A nanobody against a bacterial tRNA-specific adenosine deaminase

The surface this nanobody covered on bacterial tRNA-specific adenosine deaminase comprised a loop, the strand following it and a neighbouring helix face, with another helix at the rim.

Target sequence: MPIGAVVLSPDGTPLASARNAREELGDPTAHAEILALRAASKIYGDGWRLEGCTLAVTLEPCTMCAGALVMARVAKVVFGAWEPKTGAVGSLWDVVRDRRLSHRAEVVGGVLEAECAALLEDFFHGQRGNRTG

Starting nanobody: QVQLQESGGGLVQAGGSLRLSCTYSGQSISNYYNGWFRQAPGKERETVATIDPYGGLIQYADAVKGRFTISRDNAKDTVYLEMNSLKPEDTAVYYCASIRYIGGKLSPVNWGQGTQVTVSS

The predicted pose of the binder on its target:
């Protein structure tokens, strides 16, 4: 199943998007979140930092991706569905809101609303995949 | 230091097609949002189309929607603009640009030299 992610600036401007590319790149770390965070950091212009930015992703980030967004100082992570087996933003454990962290992200999870899902699907399909209503 | 070079412009009859290319050197195109812009005589330079580093986020000016297609080939460090159903009002110098987030918005930071597109009636 393809996993999609987008990083948004504080004013909601999409900075970068990605899909899971582990197979395509032969790279076990090429999750959509990792690719989007890396590309967005080059676009955003605040060094490596993504302060004030939102990471929007289809599934709850795993331990690797949750750690990455914290290291990038992302302000908010939004995801469509919890992932009980590997999710690290509240399901298996929570590595983004621990009080011992020097940076903690706001979490908005389980957003399966048509709005969130449609945004991510339109994003990956572009304008060619117009949806009615 | 990134450098951009456009090619593919020329003279075409109304209803015709052209494909513009923009080749980056010095850095990978994946480090940038990419865009095509145009400037007609006596007018301000305007955005035609933009595409994010991996091609998932694409926007077009209303005047070109359905007729122009932006795409990218990261392996060749090249961005394309396929222009179909060309109209005389599409006549302009077309520029490619690298884009980053500056001053609270996506803004061009490097420009190519431009390539002339002329659409005759």
């Amino acid at each position: 199943m393809p996993i999609g992610a987008v990083v948004l600036s504080p004013d909601g401007t999409p900075l970068a998007s990605a899909r899971n590319a582990r197979e395509e790149l032969g790279d076990p770390t090429a999750h959509a979140e990792i690719l989007a965070l890396r590309a967005a950091s080059k676009i955003y212009g605040d060094g490596w930092r993504l302060e004030g930015c939102t990471l929007a992703v289809t599934l709850e980030p795993c331990t690797m991706c949750a750690g990455a967004l914290v290291m990038a100082r992302v302000a908010k992570v939004v995801f469509g569905a919890w992932e009980p087996k590997t999710g690290a933003v509240g399901s298996l454990w929570d590595v983004v809101r621990d009080r011992r962290l020097s940076h903690r992200a706001e979490v908005v999870g389980g957003v399966l609303e048509a709005e969130c899902a449609a945004l991510l699907e339109d994003f990956f399909h572009g304008q060619r995949g117009n949806r009615t209503g | 230091q990134v450098q951009l070079q456009e090619s593919g412009g020329g003279l075409v009859q109304a209803g015709g097609s052209l494909r513009l290319s923009c080749t980056y050197s010095g850095q990978s195109i994946s480090n940038y949002y990419n865009g095509w812009f145009r400037q007609a005589p006596g007018k301000e330079r305007e955005t035609v189309a933009t595409i994010d580093p991996y091609g998932g986020l694409i926007q077009y000016a209303d005047a070109v929607k359905g007729r122009f297609t932006i795409s990218r080939d990261n392996a060749k460090d090249t961005v394309y603009l396929e222009m179909n159903s060309l109209k005389p009002e599409d006549t302009a110098v077309y520029y490619c640009a690298s884009i980053r987030y500056i001053g609270g918005k996506l803004s061009p930071v490097n420009w190519g030299q431009g390539t002339q597109v002329t659409v005759s009636s």

Structures and outcomes were all computed, with each edit's effect inferred from a modelled interface rather than measured. Each variant was compared with the best design so far, called the parent sequence. Numbering runs sequentially along each chain, without antibody conventions.

R100P/G104R altered the binder's CDR3, where R100 hydrogen-bonded to the backbone of target K42 and G104 grazed target D11. The pair was predicted to be strongly affinity-reducing, and no reliable pose emerged. Proline cannot donate a hydrogen bond, and both edits restrict the backbone, which may have outweighed any attraction between the new arginine and D11.

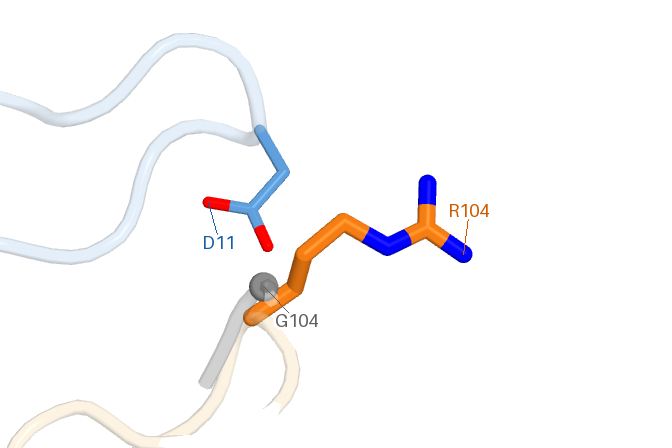
G104R beside target D11, with the old residue in gray, the new side chain in orange and target residues in blue. Each close-up shows one of several predicted models, with close polar atoms joined by dashes; the text goes by what most predictions agree on, which may be fewer bonds.

Y54D/L57E changed CDR2, where Y54 lay against target L35 and A39, and L57 against target P14, S17 and F123. Modelled binding moved sharply downward, and the binder could not be placed with confidence. Carboxylates are costly to strip of water and probably suited these largely nonpolar patches poorly.

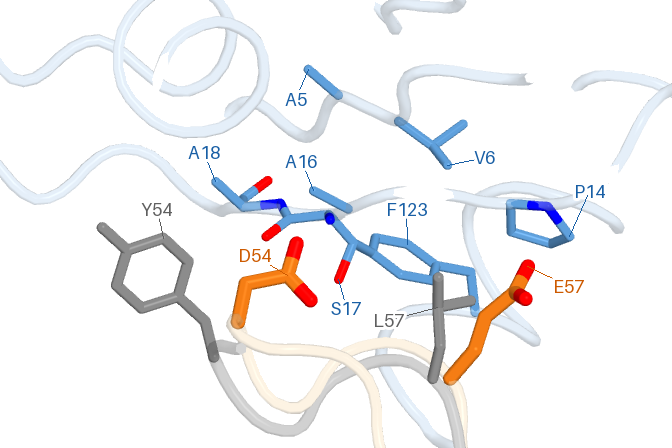
Y54D/L57E laid onto the parent's pose, near target P14, S17, A18 and F123.

Y32R/L106F replaced a CDR1 tyrosine that brushed target I43 and a CDR3 leucine resting on target T13. The model suggested much lower affinity than before and left the pose uncertain. Such modest original contacts did not explain so large a loss.

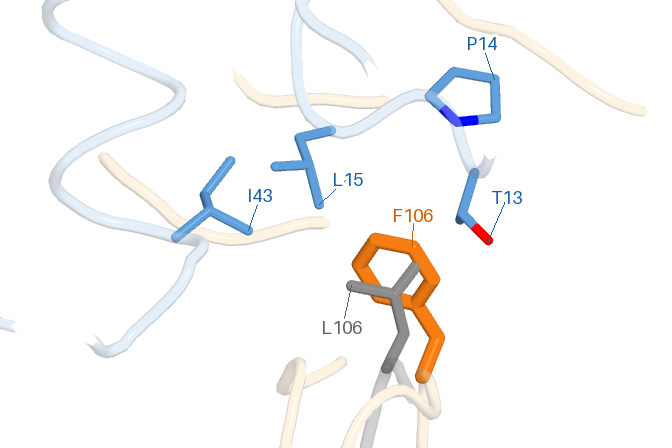
L106F with target T13, P14, L15 and I43.

D52Y/Y101L involved both CDR2 and CDR3. Binder D52 hydrogen-bonded to the side chain and backbone of target S17. Binder Y101 hydrogen-bonded to target S9 and D11, packed against S9, T13, L15, I43 and Y44, and formed a backbone hydrogen bond with I43. The variant was expected to grip far more loosely than the parent sequence, and had no dependable pose. Leucine lacks tyrosine's reach and hydroxyl, while a ring at 52 may have crowded the strand.

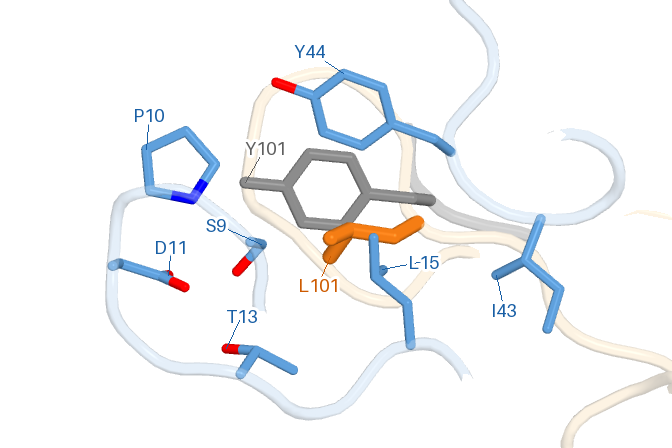
Y101L among target S9, D11, T13, L15, I43 and Y44.

Y54W/L106S enlarged the binder's ring on target L35 and A39 and shortened its side chain on target T13. The change seemed to hurt predicted binding badly, and the complex was uncertain. Tryptophan may have been too broad, or serine too small and polar to replace leucine's packing.

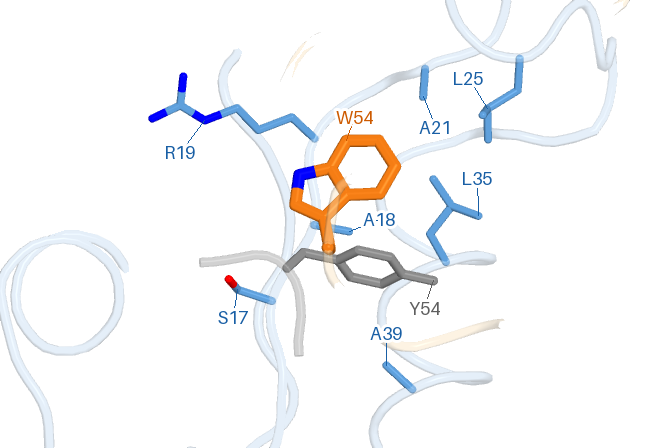
Y54W near target S17, A18, L35 and A39.

N31D/Y33F edited CDR1. Binder N31 rested on target K42, while Y33 packed against target L15 and hydrogen-bonded to the backbone of P14. The prediction classed this pair as affinity-reducing. D31 scarcely reached K42 despite their opposite charges, and F33 lay against L15 and I43 without the hydrogen bond. Binder Y54 also lost target L35, and R100 lost its bond to K42, so the cost may have come from a wider loosening along the helix.

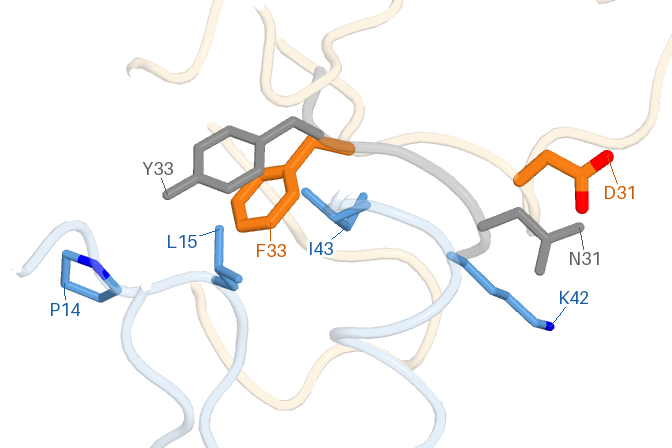
N31D/Y33F with target P14, L15, K42 and I43.

D52H/Y101S exchanged the aspartate bonded to target S17 and the tyrosine lodged between the target's loop and helix. Per the model, binding fell far below that of the parent sequence, with no trustworthy pose. Serine kept a hydroxyl but was probably too short to span the tyrosine's site, and histidine was a poor mimic of a carboxylate.

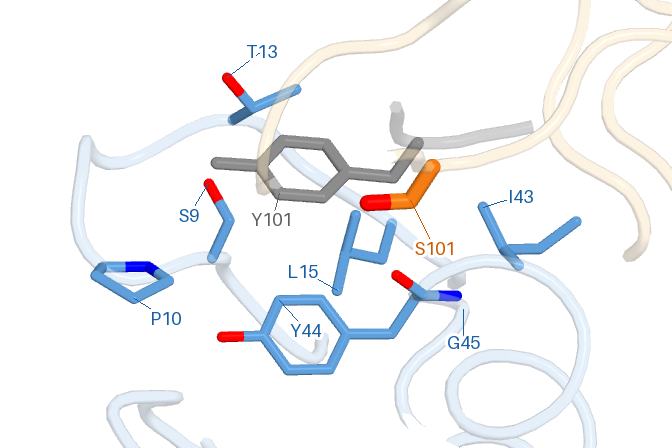
Y101S laid onto the parent's pose, near target S9, T13, L15, I43 and Y44.

R100Y/L106M replaced the CDR3 residues that met the backbone of target K42 and the side of T13. The model indicated that affinity ended up much lower, and it could not settle on a pose. Arginine suits the free carbonyls near a helix end, and tyrosine may have been unable to take over that role, although methionine could have shared the blame.

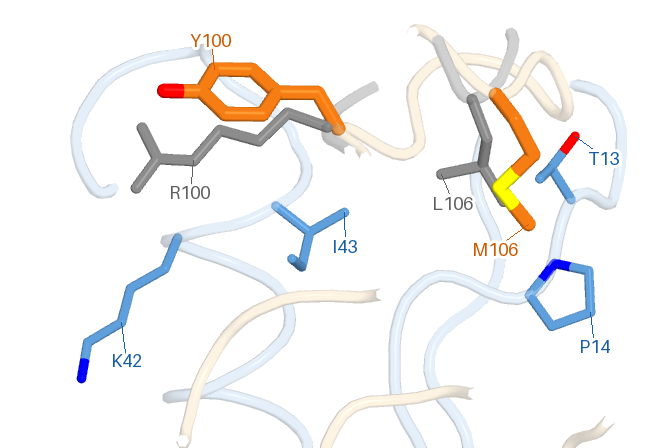
R100Y/L106M laid onto the parent's pose, near target T13, P14, K42 and I43.

N31R/R100D changed the binder residues that packed against target K42 and bonded to its backbone, respectively. A far looser grip was predicted, without a credible pose. Arginine at 31 may have been repelled by the lysine, and aspartate at 100 could not donate a hydrogen bond to its carbonyl.

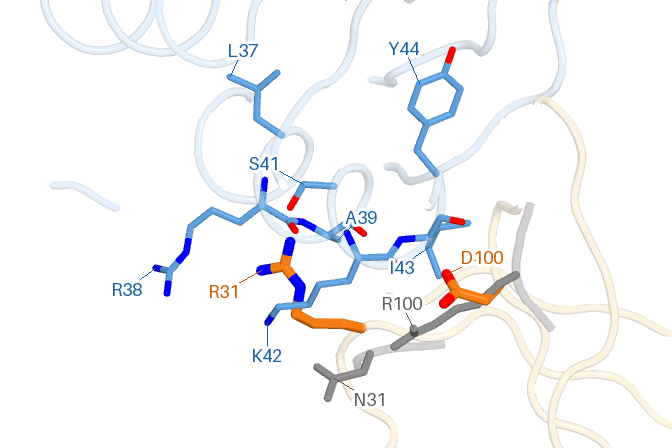
N31R/R100D laid onto the parent's pose, near target R38, K42 and I43.

P53V/I99L replaced a CDR2 proline lying on target A39 and I43 and a CDR3 isoleucine that skimmed I43. The change appeared to help predicted binding, and this variant became the parent sequence. V53 and L99 kept their predecessors' contacts. Binder L57 gained target A16, while Y33 lost its bond to P14, so that bond was evidently dispensable here. Removing the proline may have let CDR2 settle while staying nonpolar, but neither edit was tested alone.

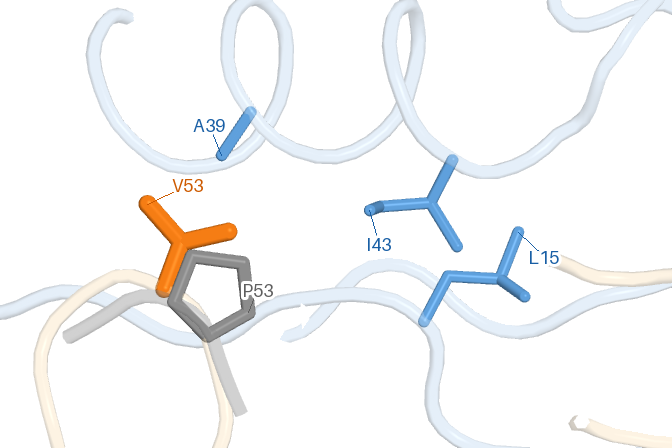
P53V with target L15, A39 and I43.

Y54L/L106F traded the binder's ring on target L35 and A39 for leucine, and its leucine on target T13 for a ring. The computed verdict was strongly affinity-reducing. L54 kept both partners, but F106 lay on target L15 and I43 and the pose shifted. Binder Y33 moved from L15 to I43, N31 left K42, and D52 lost its bond to the S17 side chain. The phenylalanine, also present in Y32R/L106F, may have pushed the binder out of register.

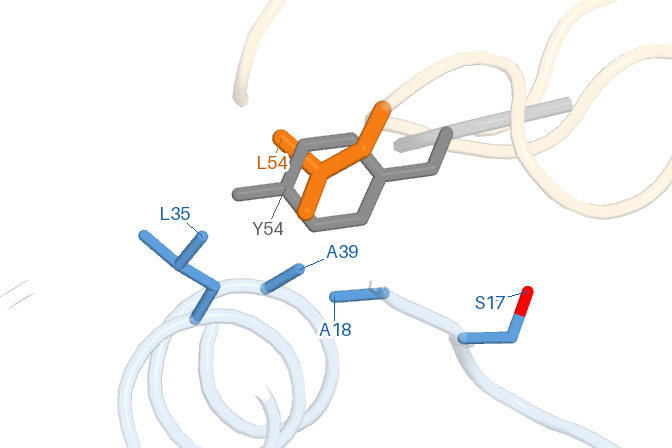
Y54L with target S17, A18, L35 and A39.

Y101Q/L106I altered the CDR3 tyrosine bonded to target S9 and D11, together with the leucine on target T13. Predicted binding dropped steeply, and no convincing pose was found. Glutamine can form hydrogen bonds but, like leucine and serine, lacks the ring that probably filled the space beside target L15 and Y44.

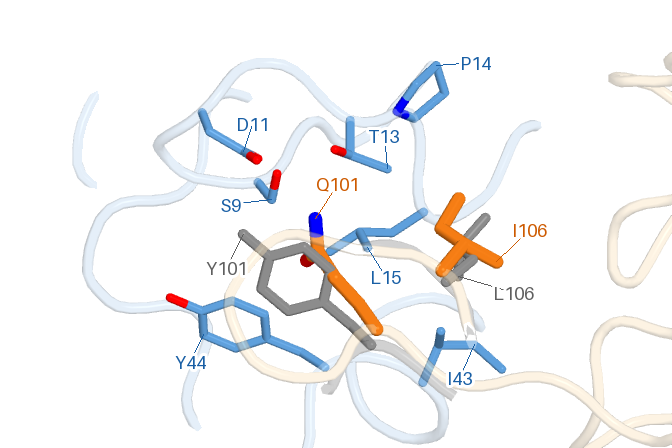
Y101Q/L106I laid onto the parent's pose, near target S9, D11, T13, L15 and Y44.

D52N/G56N put amides in CDR2, where D52 hydrogen-bonded to target S17 and G56 only brushed it. The model suggested that this left affinity far lower, with the pose unresolved. Asparagine nearly matches aspartate in shape, so either the carboxylate itself mattered or the turn needed its glycine.

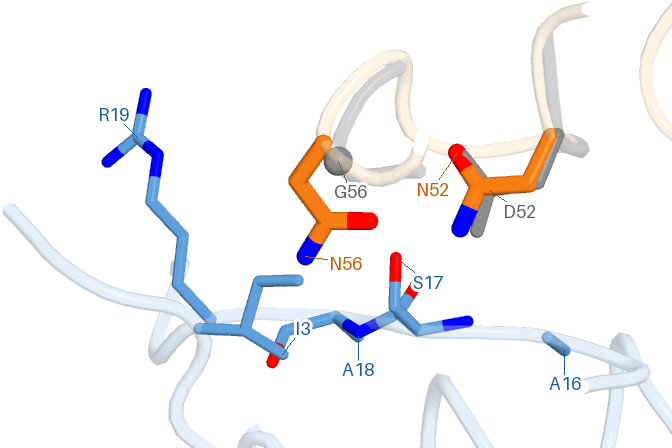
D52N/G56N laid onto the parent's pose, near target A16, S17 and A18.

Y33A/G104N trimmed the CDR1 ring lying on target L15 and added a side chain to the CDR3 glycine that grazed target D11 and T13. The binder was expected to grip more tightly than the parent sequence, and both edits were carried forward. A33 touched target I43, while N104 packed against D11 and hydrogen-bonded through its backbone to T13. Binder D52, V53 and Y54 gained target A16, K42 and R38, respectively. In exchange, N31 left K42, V53 left I43, and D52 lost its bond to the S17 side chain. Less bulk at 33 may have allowed closer seating while N104 secured the loop, though their contributions could not be separated.

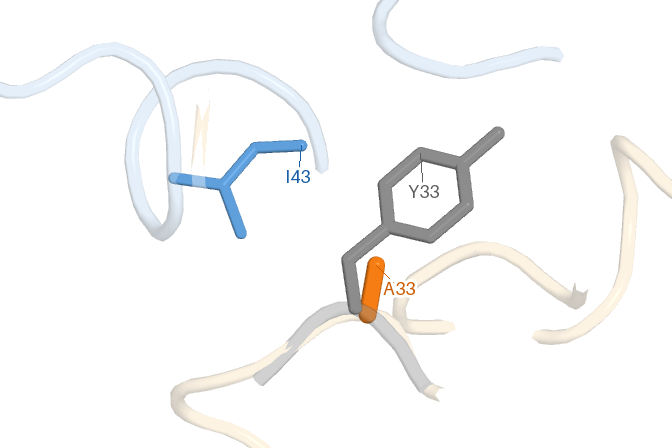
Y33A beside target I43, with the old binder laid onto the new pose.

Q59W/N104L changed a CDR2 glutamine with no steady target contact and the asparagine against target D11 and T13. This seemed to hurt modelled binding severely, leaving no reliable pose. Leucine may have been a poor neighbour for the charged D11, or tryptophan may have disturbed CDR2.

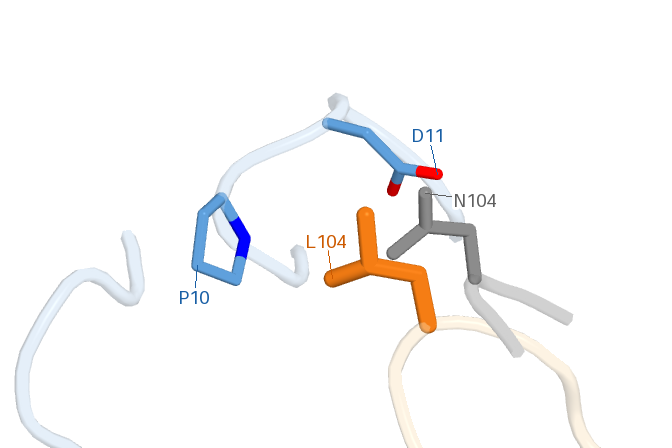
N104L beside target P10 and D11.

The best design overall was therefore Y33A/P53V/I99L/G104N, which had a confidently modelled interface and was predicted to bind far better than the starting nanobody.

Final nanobody: QVQLQESGGGLVQAGGSLRLSCTYSGQSISNYANGWFRQAPGKERETVATIDVYGGLIQYADAVKGRFTISRDNAKDTVYLEMNSLKPEDTAVYYCASLRYIGNKLSPVNWGQGTQVTVSS

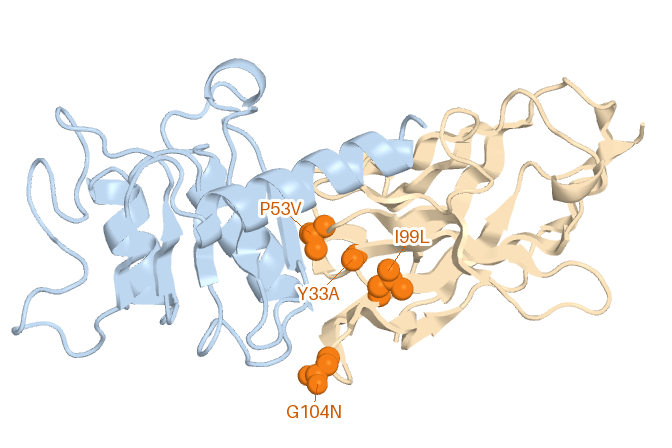
The final complex, with the target in pale blue, the binder in pale orange and side chains that differ from the start as orange spheres.

The predictions favored a tyrosine at binder position 101, bonding to target S9 and D11, packing against T13, L15 and Y44, and pairing backbones with I43. In CDR2 they favored aspartate at 52 against the backbone of target S17, valine at 53 on A39 and K42, tyrosine at 54 on R38 and A39, and leucine at 57 on P14, A16 and F123. Around this core they favored alanine at 33 and arginine at 100, both ending up against target I43, with leucine at 99 and a compact polar asparagine at 104 beside target D11.

They disfavored variants that put acids on CDR2's nonpolar contacts, placed arginine or leucine at 104, or replaced D52, Y54, R100, Y101 or L106, even conservatively. Because every edit came paired with another, these preferences applied more firmly to combinations than to single positions.